# Reading a nanobody interface on a plant phosducin domain

The target is a phosducin domain-containing protein from land plants, and the binder is a nanobody of 115 residues.

Target sequence: MREATRVVRFGSVVPISGSDFVREVSQAPADVWVVVLLYKDGIQECGILLGCLEELARRYPATKFVKIISTDCIPNYPDRNLPTVLVYNNSAVKATYLGLHQFGLRKCTPEAVALALCQSDPVLT

Starting nanobody: EVQLVESGGGLVQAGESLRLSCAASGSAFALSSVGWYRQPPGKQREGVAAIDPDDSITYAESVKGRFAISKANAKNTVYLQMNSLRPEDTAVYYCKVRFAFQHYWGQGTQVTVSS

Structure prediction before any mutation:
């Protein structure tokens, strides 16, 4: 259980640029979990995962979801690793997920993604 | 938080070799740009070698052909093989890991190359 003490919670997957990353992700409040999708347009698996993350963002508005073009986040990041999810809290990466298969071998669903994200940490509360 | 520990520095004579190692903590090593910088006496820190997440490698011109960078993702470790060492290679060598916009540095290991 955590207490909301400020403004409107989140609720969608927000696109950010490289110049926004530190402010929006690294410097998020210590009680906020941030889920970061690294993606590129035109990669079908990125679109599949984004759909799941948009649903989770609506269901769990206390968790911050953002998306960033992969190479804006990590220079020379290879497309073969996409989609990639990073989980941040307290200015630190807590988990990394490379590829859609990390969220289920048969079908990527919002439920499968939620299970994976919460395996070790209270990412969605 | 990533912590970096260098080892393998020391005193050697010109022409000899050393191998530096840097062990990293944390879950993001395989996705990181990893490499080595050095700070010669009285000079600013300079880049030596790096491996990017796509496995491309960059060397400073002054070390090409003599130094070789490598890594072992399973061990979260980056290495610098330094051959044909020269007195001008004398410096504190720092391991660096960059993950996204976060930059982590080791405390450094001294390399001294005497004539």
């Amino acid at each position: 259980m955590r207490e909301a003490t400020r403004v409107v919670r989140f609720g969608s997957v927000v696109p950010i640029s490289g110049s926004d990353f530190v402010r929006e992700v690294s410097q998020a409040p210590a009680d906020v979990w941030v889920v970061v999708l690294l993606y590129k347009d035109g990669i079908q698996e990125c679109g599949i995962l984004l759909g799941c993350l948009e649903e989770l963002a609506r269901r769990y508005p206390a968790t911050k979801f953002v998306k960033i073009i992969s190479t804006d986040c990590i220079p020379n990041y290879p497309d073969r690793n996409l989609p990639t999810v990073l989980v941040y809290n307290n200015s630190a990466v807590k988990a990394t997920y490379l590829g859609l298969h990390q969220f289920g071998l048969r079908k990527c669903t919002p439920e499968a993604v939620a299970l994976a994200l919460c395996q070790s940490d209270p990412v969605l509360t | 938080e990533v912590q970096l520990v260098e080892s393998g520095g020391g005193l050697v004579q010109a022409g000899e070799s050393l191998r530096l190692s840097c062990a990293a903590s944390g879950s993001a090593f395989a996705l990181s740009s990893v490499g080595w910088y050095r700070q010669p006496p009285g000079k600013q820190r300079e880049g030596v070698a790096a491996i990017d997440p796509d496995d491309s490698i960059t060397y400073a011109e002054s070390v090409k052909g003599r130094f070789a960078i490598s890594k072992a993702n399973a061990k979260n470790t980056v290495y610098l093989q330094m051959n044909s060492l020269r007195p001008e290679d004398t410096a504190v060598y720092y391991c660096k890991v960059r993950f996204a916009f976060q930059h982590y540095w080791g405390q450094g290991t001294q390399v001294t190359v005497s004539s």

Numbering runs sequentially along each chain and follows no antibody scheme. Every structure and every effect on binding described here comes from computation, not experiment.

In the starting design, CDR3 makes most of the contacts. Its Phe101 rests against target Gly18, Phe21, Val22 and Cys73, its Phe99 against Ile74, Leu86 and Val93, and its Arg98 against Pro75, while Gln102 hydrogen-bonds to the backbone of target Ser91. In CDR1, Leu31 meets target Thr96 and Leu98. In CDR2, Asp52 hydrogen-bonds to target Asn76, and Asp55 forms a salt bridge with target Arg80.

Each mutant is compared with the parent sequence, meaning the best design so far.

## 1. A28L/F101L

How does A28L/F101L alter the way the nanobody recognises the target?

Prediction: Recognition worsens sharply.

In the parent, CDR1's Ala28 only grazes target Thr96, whereas Phe101 covers a largely hydrophobic patch. The mutant cannot be placed reliably on the target, and this pair alone cannot tell us which replacement is responsible.

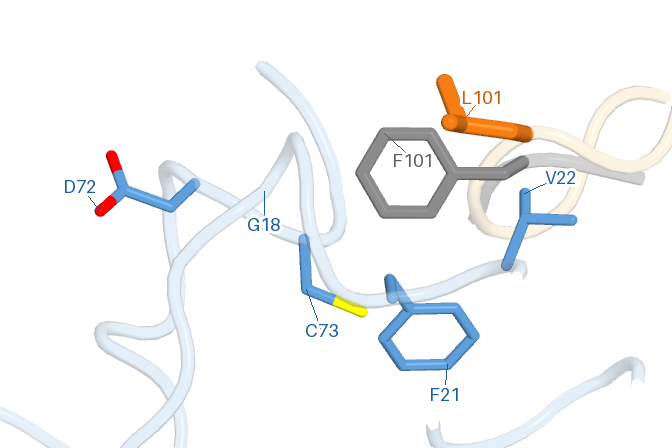
F101L is laid onto the parent's pose near target Phe21, Val22 and Cys73, with the old side chain gray, the new one orange and target residues blue. Here and below, any dashes link polar atoms that lie close in one sampled model; the text counts only contacts that most of the models share.

## 2. F101L

Is F101L by itself an improvement on the parent sequence?

Prediction: No, a step backward.

Leu101 still reaches target Gly18, Phe21 and Cys73 but loses Val22. Leucine is hydrophobic too, so the patch probably prefers the broader surface of a ring. The loss is milder than before, suggesting that A28L adds to the harm in the double mutant.

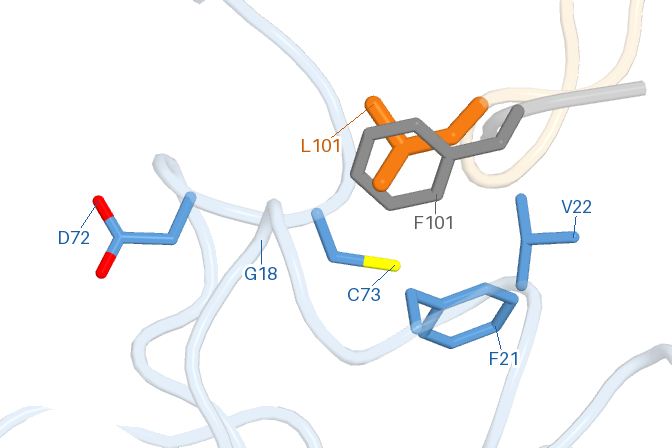
F101L is shown beside target Gly18, Phe21, Val22 and Cys73.

## 3. Q102Y

Does the Q102Y mutant bind more tightly than the parent sequence?

Prediction: No, far less tightly.

Gln102 hydrogen-bonds to the backbone of target Ser91, and with tyrosine no dependable binding arrangement emerges. A rigid ring may be unable to present a hydrogen-bond donor where the flexible glutamine does.

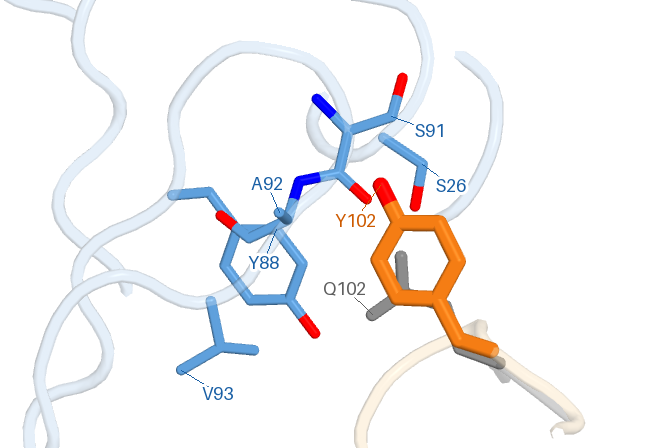
Q102Y is laid onto the parent's pose near target Tyr88 and Ser91.

## 4. D54Y/Q102L

Is D54Y/Q102L a help, a hindrance or neither for binding?

Prediction: A major hindrance.

CDR2's Asp54 lightly brushes target Asn76, Pro78 and Arg80 in the parent, and the mutant's position is uncertain. Leucine's side chain cannot make Gln102's hydrogen bond, and tyrosine adds bulk while removing a negative charge near Arg80. Either could matter.

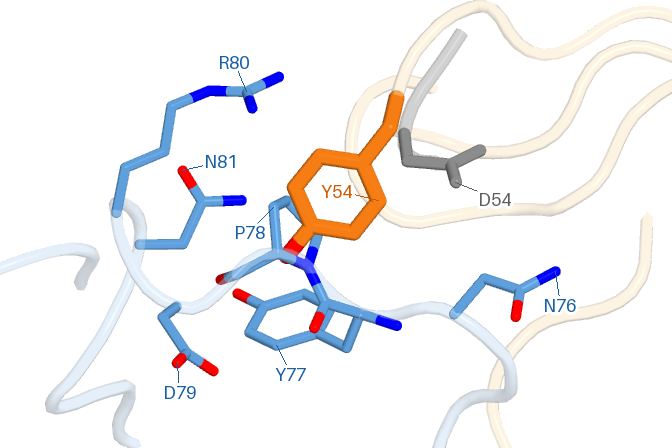
D54Y is laid onto the parent's pose near target Asn76, Pro78 and Arg80.

## 5. S27F/Q102E

What does S27F/Q102E do to recognition?

Prediction: Recognition worsens.

CDR1's Ser27 skims the target from Val93 to Thr96, while Phe27 finds no lasting partner. Glu102 gives up the Ser91 bond, hydrogen-bonds to target Ser26 and Tyr88, and leans on the latter's ring. Binder Phe99 also loses target Ile74. New hydrogen bonds evidently guarantee nothing, though we cannot divide the blame.

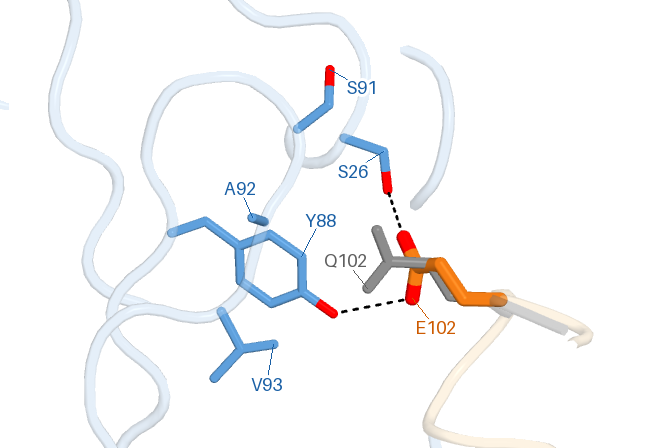
Q102E is shown with target Ser26, Tyr88 and Ser91.

## 6. F101P

Does F101P improve on the parent sequence?

Prediction: No, a long step backward.

The mutant has no well-defined seat on the target. Proline lacks the reach to cover the Phe21 and Val22 patch as Phe101 does, and its constrained backbone may also distort CDR3.

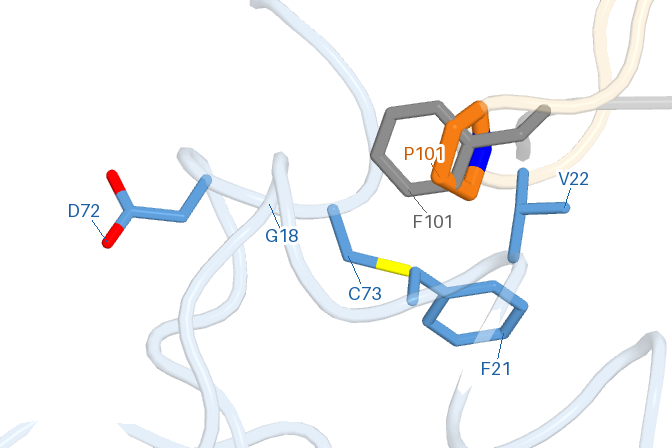
F101P is shown near target Phe21, Val22 and Cys73.

## 7. F99L

Does the F99L mutant hold the target more tightly?

Prediction: Yes, more tightly.

Leu99 keeps target Val93 but gives up Ile74 and Leu86, while binder Gln102 gains contact with target Tyr88. A smaller hydrophobic side chain may let CDR3 settle more comfortably, even though it touches less itself. This mutant becomes the parent sequence.

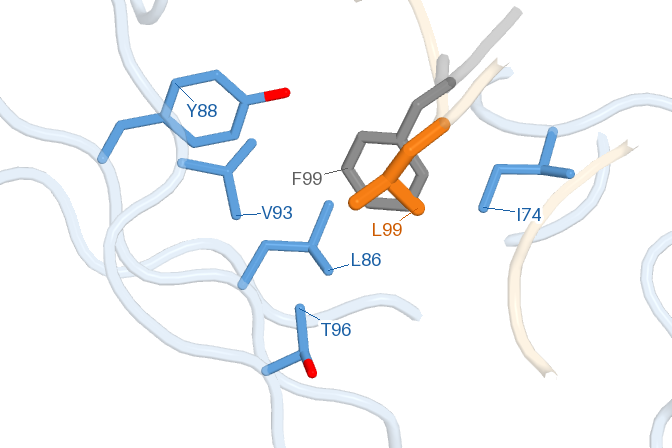
F99L is shown among target Ile74, Leu86, Tyr88 and Val93.

## 8. D54W

What is your verdict on D54W: help, hindrance or neither?

Prediction: A serious hindrance.

In this parent, Asp54 lies against target Asn76. With tryptophan there, no convincing complex emerges. This mostly polar edge may suit a small acidic residue better than a bulky ring.

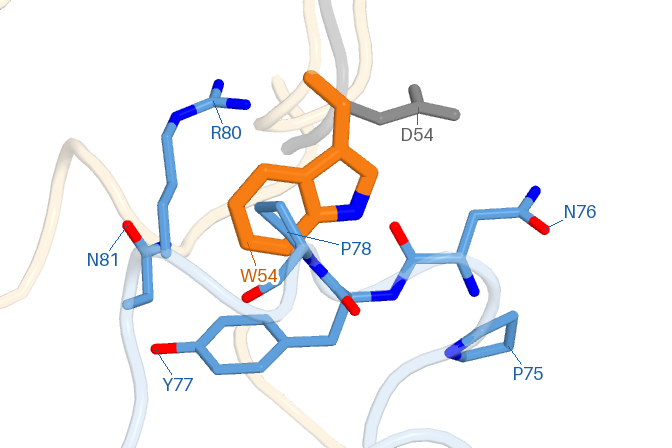
D54W is laid onto the parent's pose near target Asn76, Pro78 and Arg80.

## 9. A28I/Q102R

How does recognition respond to A28I/Q102R?

Prediction: It is essentially unchanged.

Ile28 lacks a steady partner, where alanine grazes target Thr96. Arg102, a flexible donor like glutamine, keeps the Ser91 bond but loses Tyr88. Elsewhere, the binder's Ser27 backbone gains a hydrogen bond to target Thr96, and Leu31 reaches target Leu86. Gains and losses may cancel, and the parent stays.

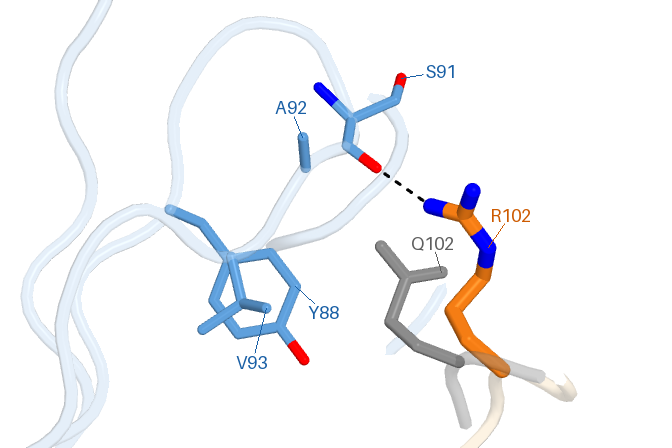
Q102R is shown beside target Tyr88 and Ser91.

## 10. L31I

Is L31I an advance on the parent sequence?

Prediction: No, the two are roughly equal.

Leu31 here touches target Tyr77, Thr84, Thr96 and Leu98. Isoleucine keeps only Tyr77 and Leu98, and binder Gln102 loses target Tyr88. The retained hydrophobic contacts seem sufficient, but the replacement is not adopted.

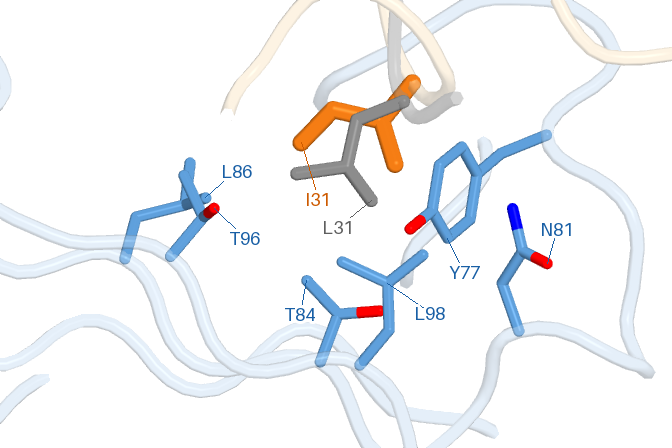
L31I is shown among target Tyr77, Thr84, Thr96 and Leu98.

## 11. L99K

Does L99K tighten binding?

Prediction: No, it weakens binding greatly.

Leu99 sits against target Val93, whereas the lysine mutant has no trustworthy placement. Bringing a charge onto this nonpolar surface probably costs hydration without supplying a partner.

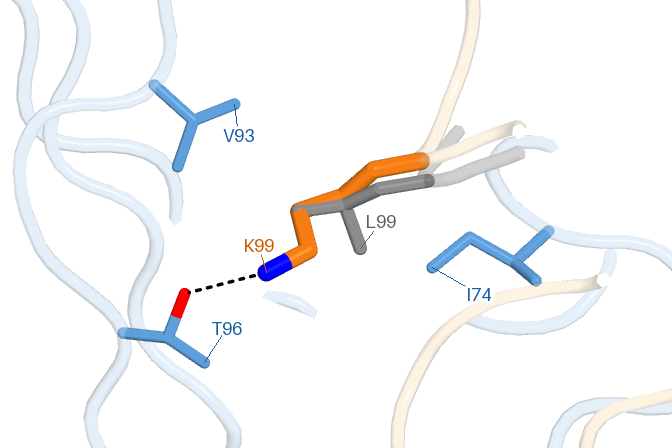
L99K is shown near target Ile74, Val93 and Thr96.

## 12. L99D

Does the opposite charge, L99D, help, hinder or do neither?

Prediction: It hinders severely.

Again the Val93 contact gives way to an unresolved arrangement. Since both charges fare badly, the site appears to need hydrophobic character.

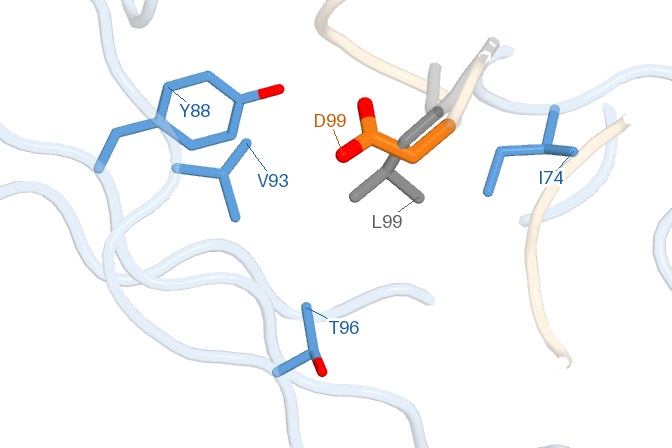
L99D is laid onto the parent's pose near target Ile74, Tyr88 and Val93.

## 13. P53F/D54V

How does P53F/D54V affect recognition?

Prediction: Recognition becomes much worse.

In the parent's CDR2, Pro53 rests on target Tyr77 and Asp54 on Asn76. The mutant cannot be positioned with confidence. Losing proline's rigidity, adding bulk and removing a charge are all possible causes.

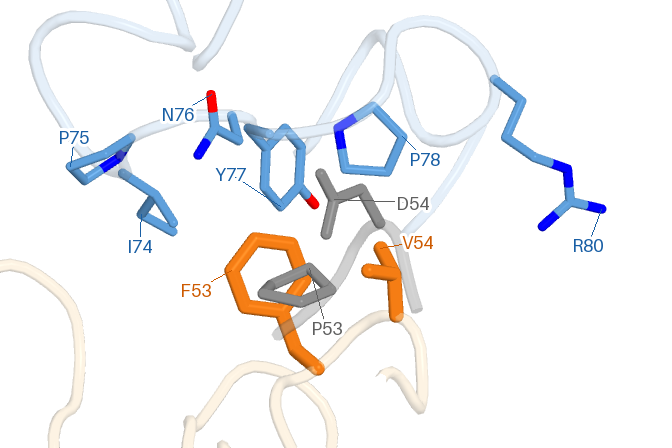
P53F/D54V is shown near target Asn76, Tyr77 and Pro78.

## 14. A28I

Is A28I alone an improvement on the parent sequence?

Prediction: Yes, an improvement.

Ala28 just brushes target Thr96 and Ile28 makes no persistent contact, so the contacts do not explain the gain. An effect on CDR1's shape is conceivable. Comparison with mutant 9 suggests that Q102R offsets the benefit there. A28I joins F99L in the parent sequence.

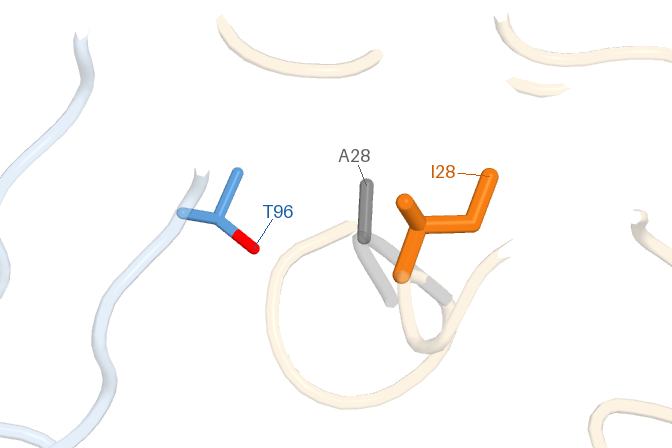
A28I is shown with target Thr96.

## 15. P53W

Does the P53W mutant bind more tightly than its parent?

Prediction: No, much less tightly.

Pro53 nestles against target Tyr77, and replacing it alone leaves the complex ill-defined. Its compact ring probably both fits the tyrosine and shapes CDR2, roles that tryptophan would struggle to fill.

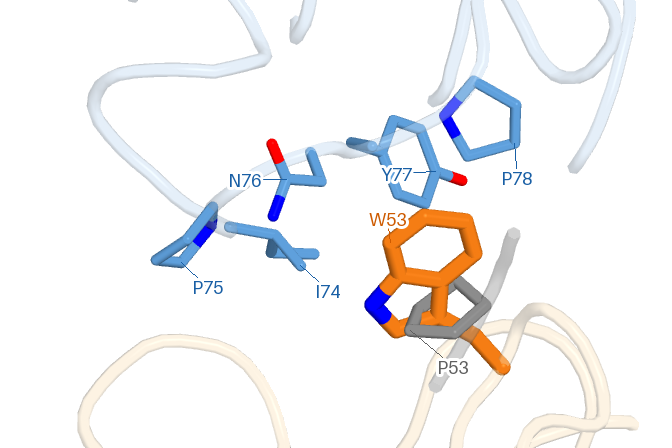
P53W is shown near target Pro75, Asn76 and Tyr77.

## 16. P53R/D54G

Is P53R/D54G a help, a hindrance or neither?

Prediction: A large hindrance.

The parent has Pro53 on target Tyr77 and Asp54 lightly touching Asn76, Pro78 and Arg80, but the mutant finds no reliable orientation. The pair may loosen the loop, and it makes CDR2 more positive near target Arg80. Neither replacement is isolated.

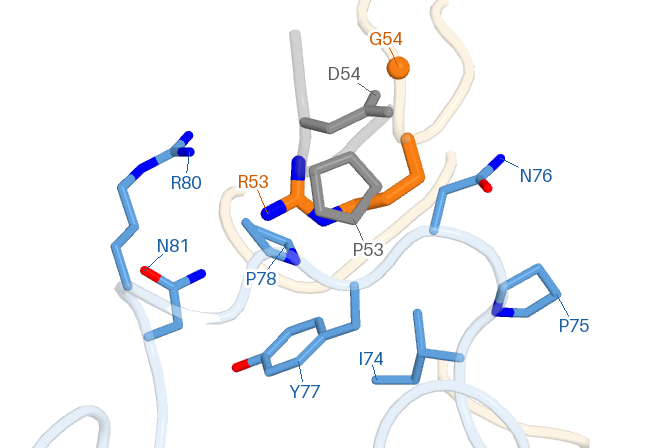
P53R/D54G is shown near target Asn76, Tyr77, Pro78 and Arg80.

## 17. L31V/S33T

How does L31V/S33T change recognition?

Prediction: Recognition improves.

Val31 keeps target Tyr77 and Leu98 and trades Thr96 for the more hydrophobic Leu86. Neither serine nor threonine at binder position 33 contacts the target steadily. In CDR3, Arg98 regains target Pro75 and Ala100 meets target Phe21. The nanobody may be seating itself better, but the credit belongs to the pair, and both replacements are kept.

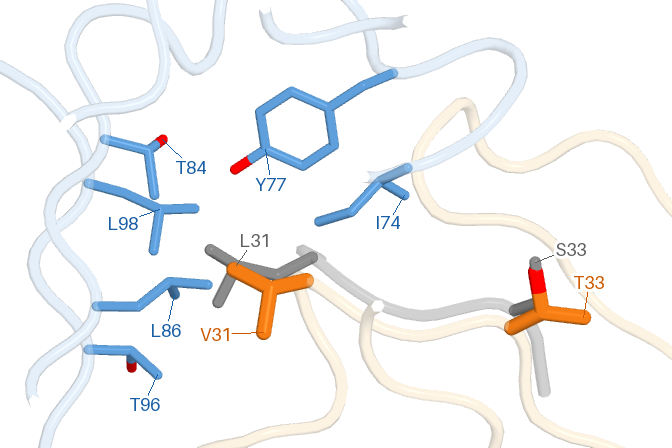
L31V/S33T is shown near target Tyr77, Leu86, Thr96 and Leu98.

## What this target wants

The best design is A28I/L31V/S33T/F99L. It is predicted to bind far better than the starting nanobody, with a confidently modelled interface.

Final sequence: EVQLVESGGGLVQAGESLRLSCAASGSIFAVSTVGWYRQPPGKQREGVAAIDPDDSITYAESVKGRFAISKANAKNTVYLQMNSLRPEDTAVYYCKVRLAFQHYWGQGTQVTVSS

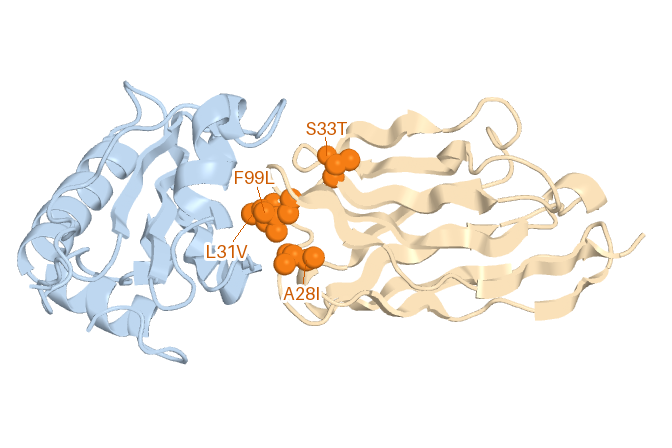
The final complex shows the target in pale blue, the binder in pale orange and the changed side chains as orange spheres.

In CDR3, the predictions favor an aromatic Phe101 on the target's Phe21 and Val22 patch, a moderately sized hydrophobic Leu99 against Val93, and a flexible donor at 102, preferably glutamine, for the Ser91 backbone.

In CDR1, they favor an aliphatic residue at 31 against target Tyr77 and Leu98, with valine best when paired with Thr33. They also favor Ile28, for reasons the contacts leave open.

In CDR2, they favor keeping Pro53 on target Tyr77 and a small, acidic Asp54. The binder's Asp55 salt bridge to Arg80 and its Arg98 contact with Pro75 appear in the final model, though neither position is tested.

The predictions argue against charge at 99, leucine or proline at 101, tyrosine at 102, and bulky rings at 53 or 54. The modelled gains come from modest changes that preserve each side chain's general character.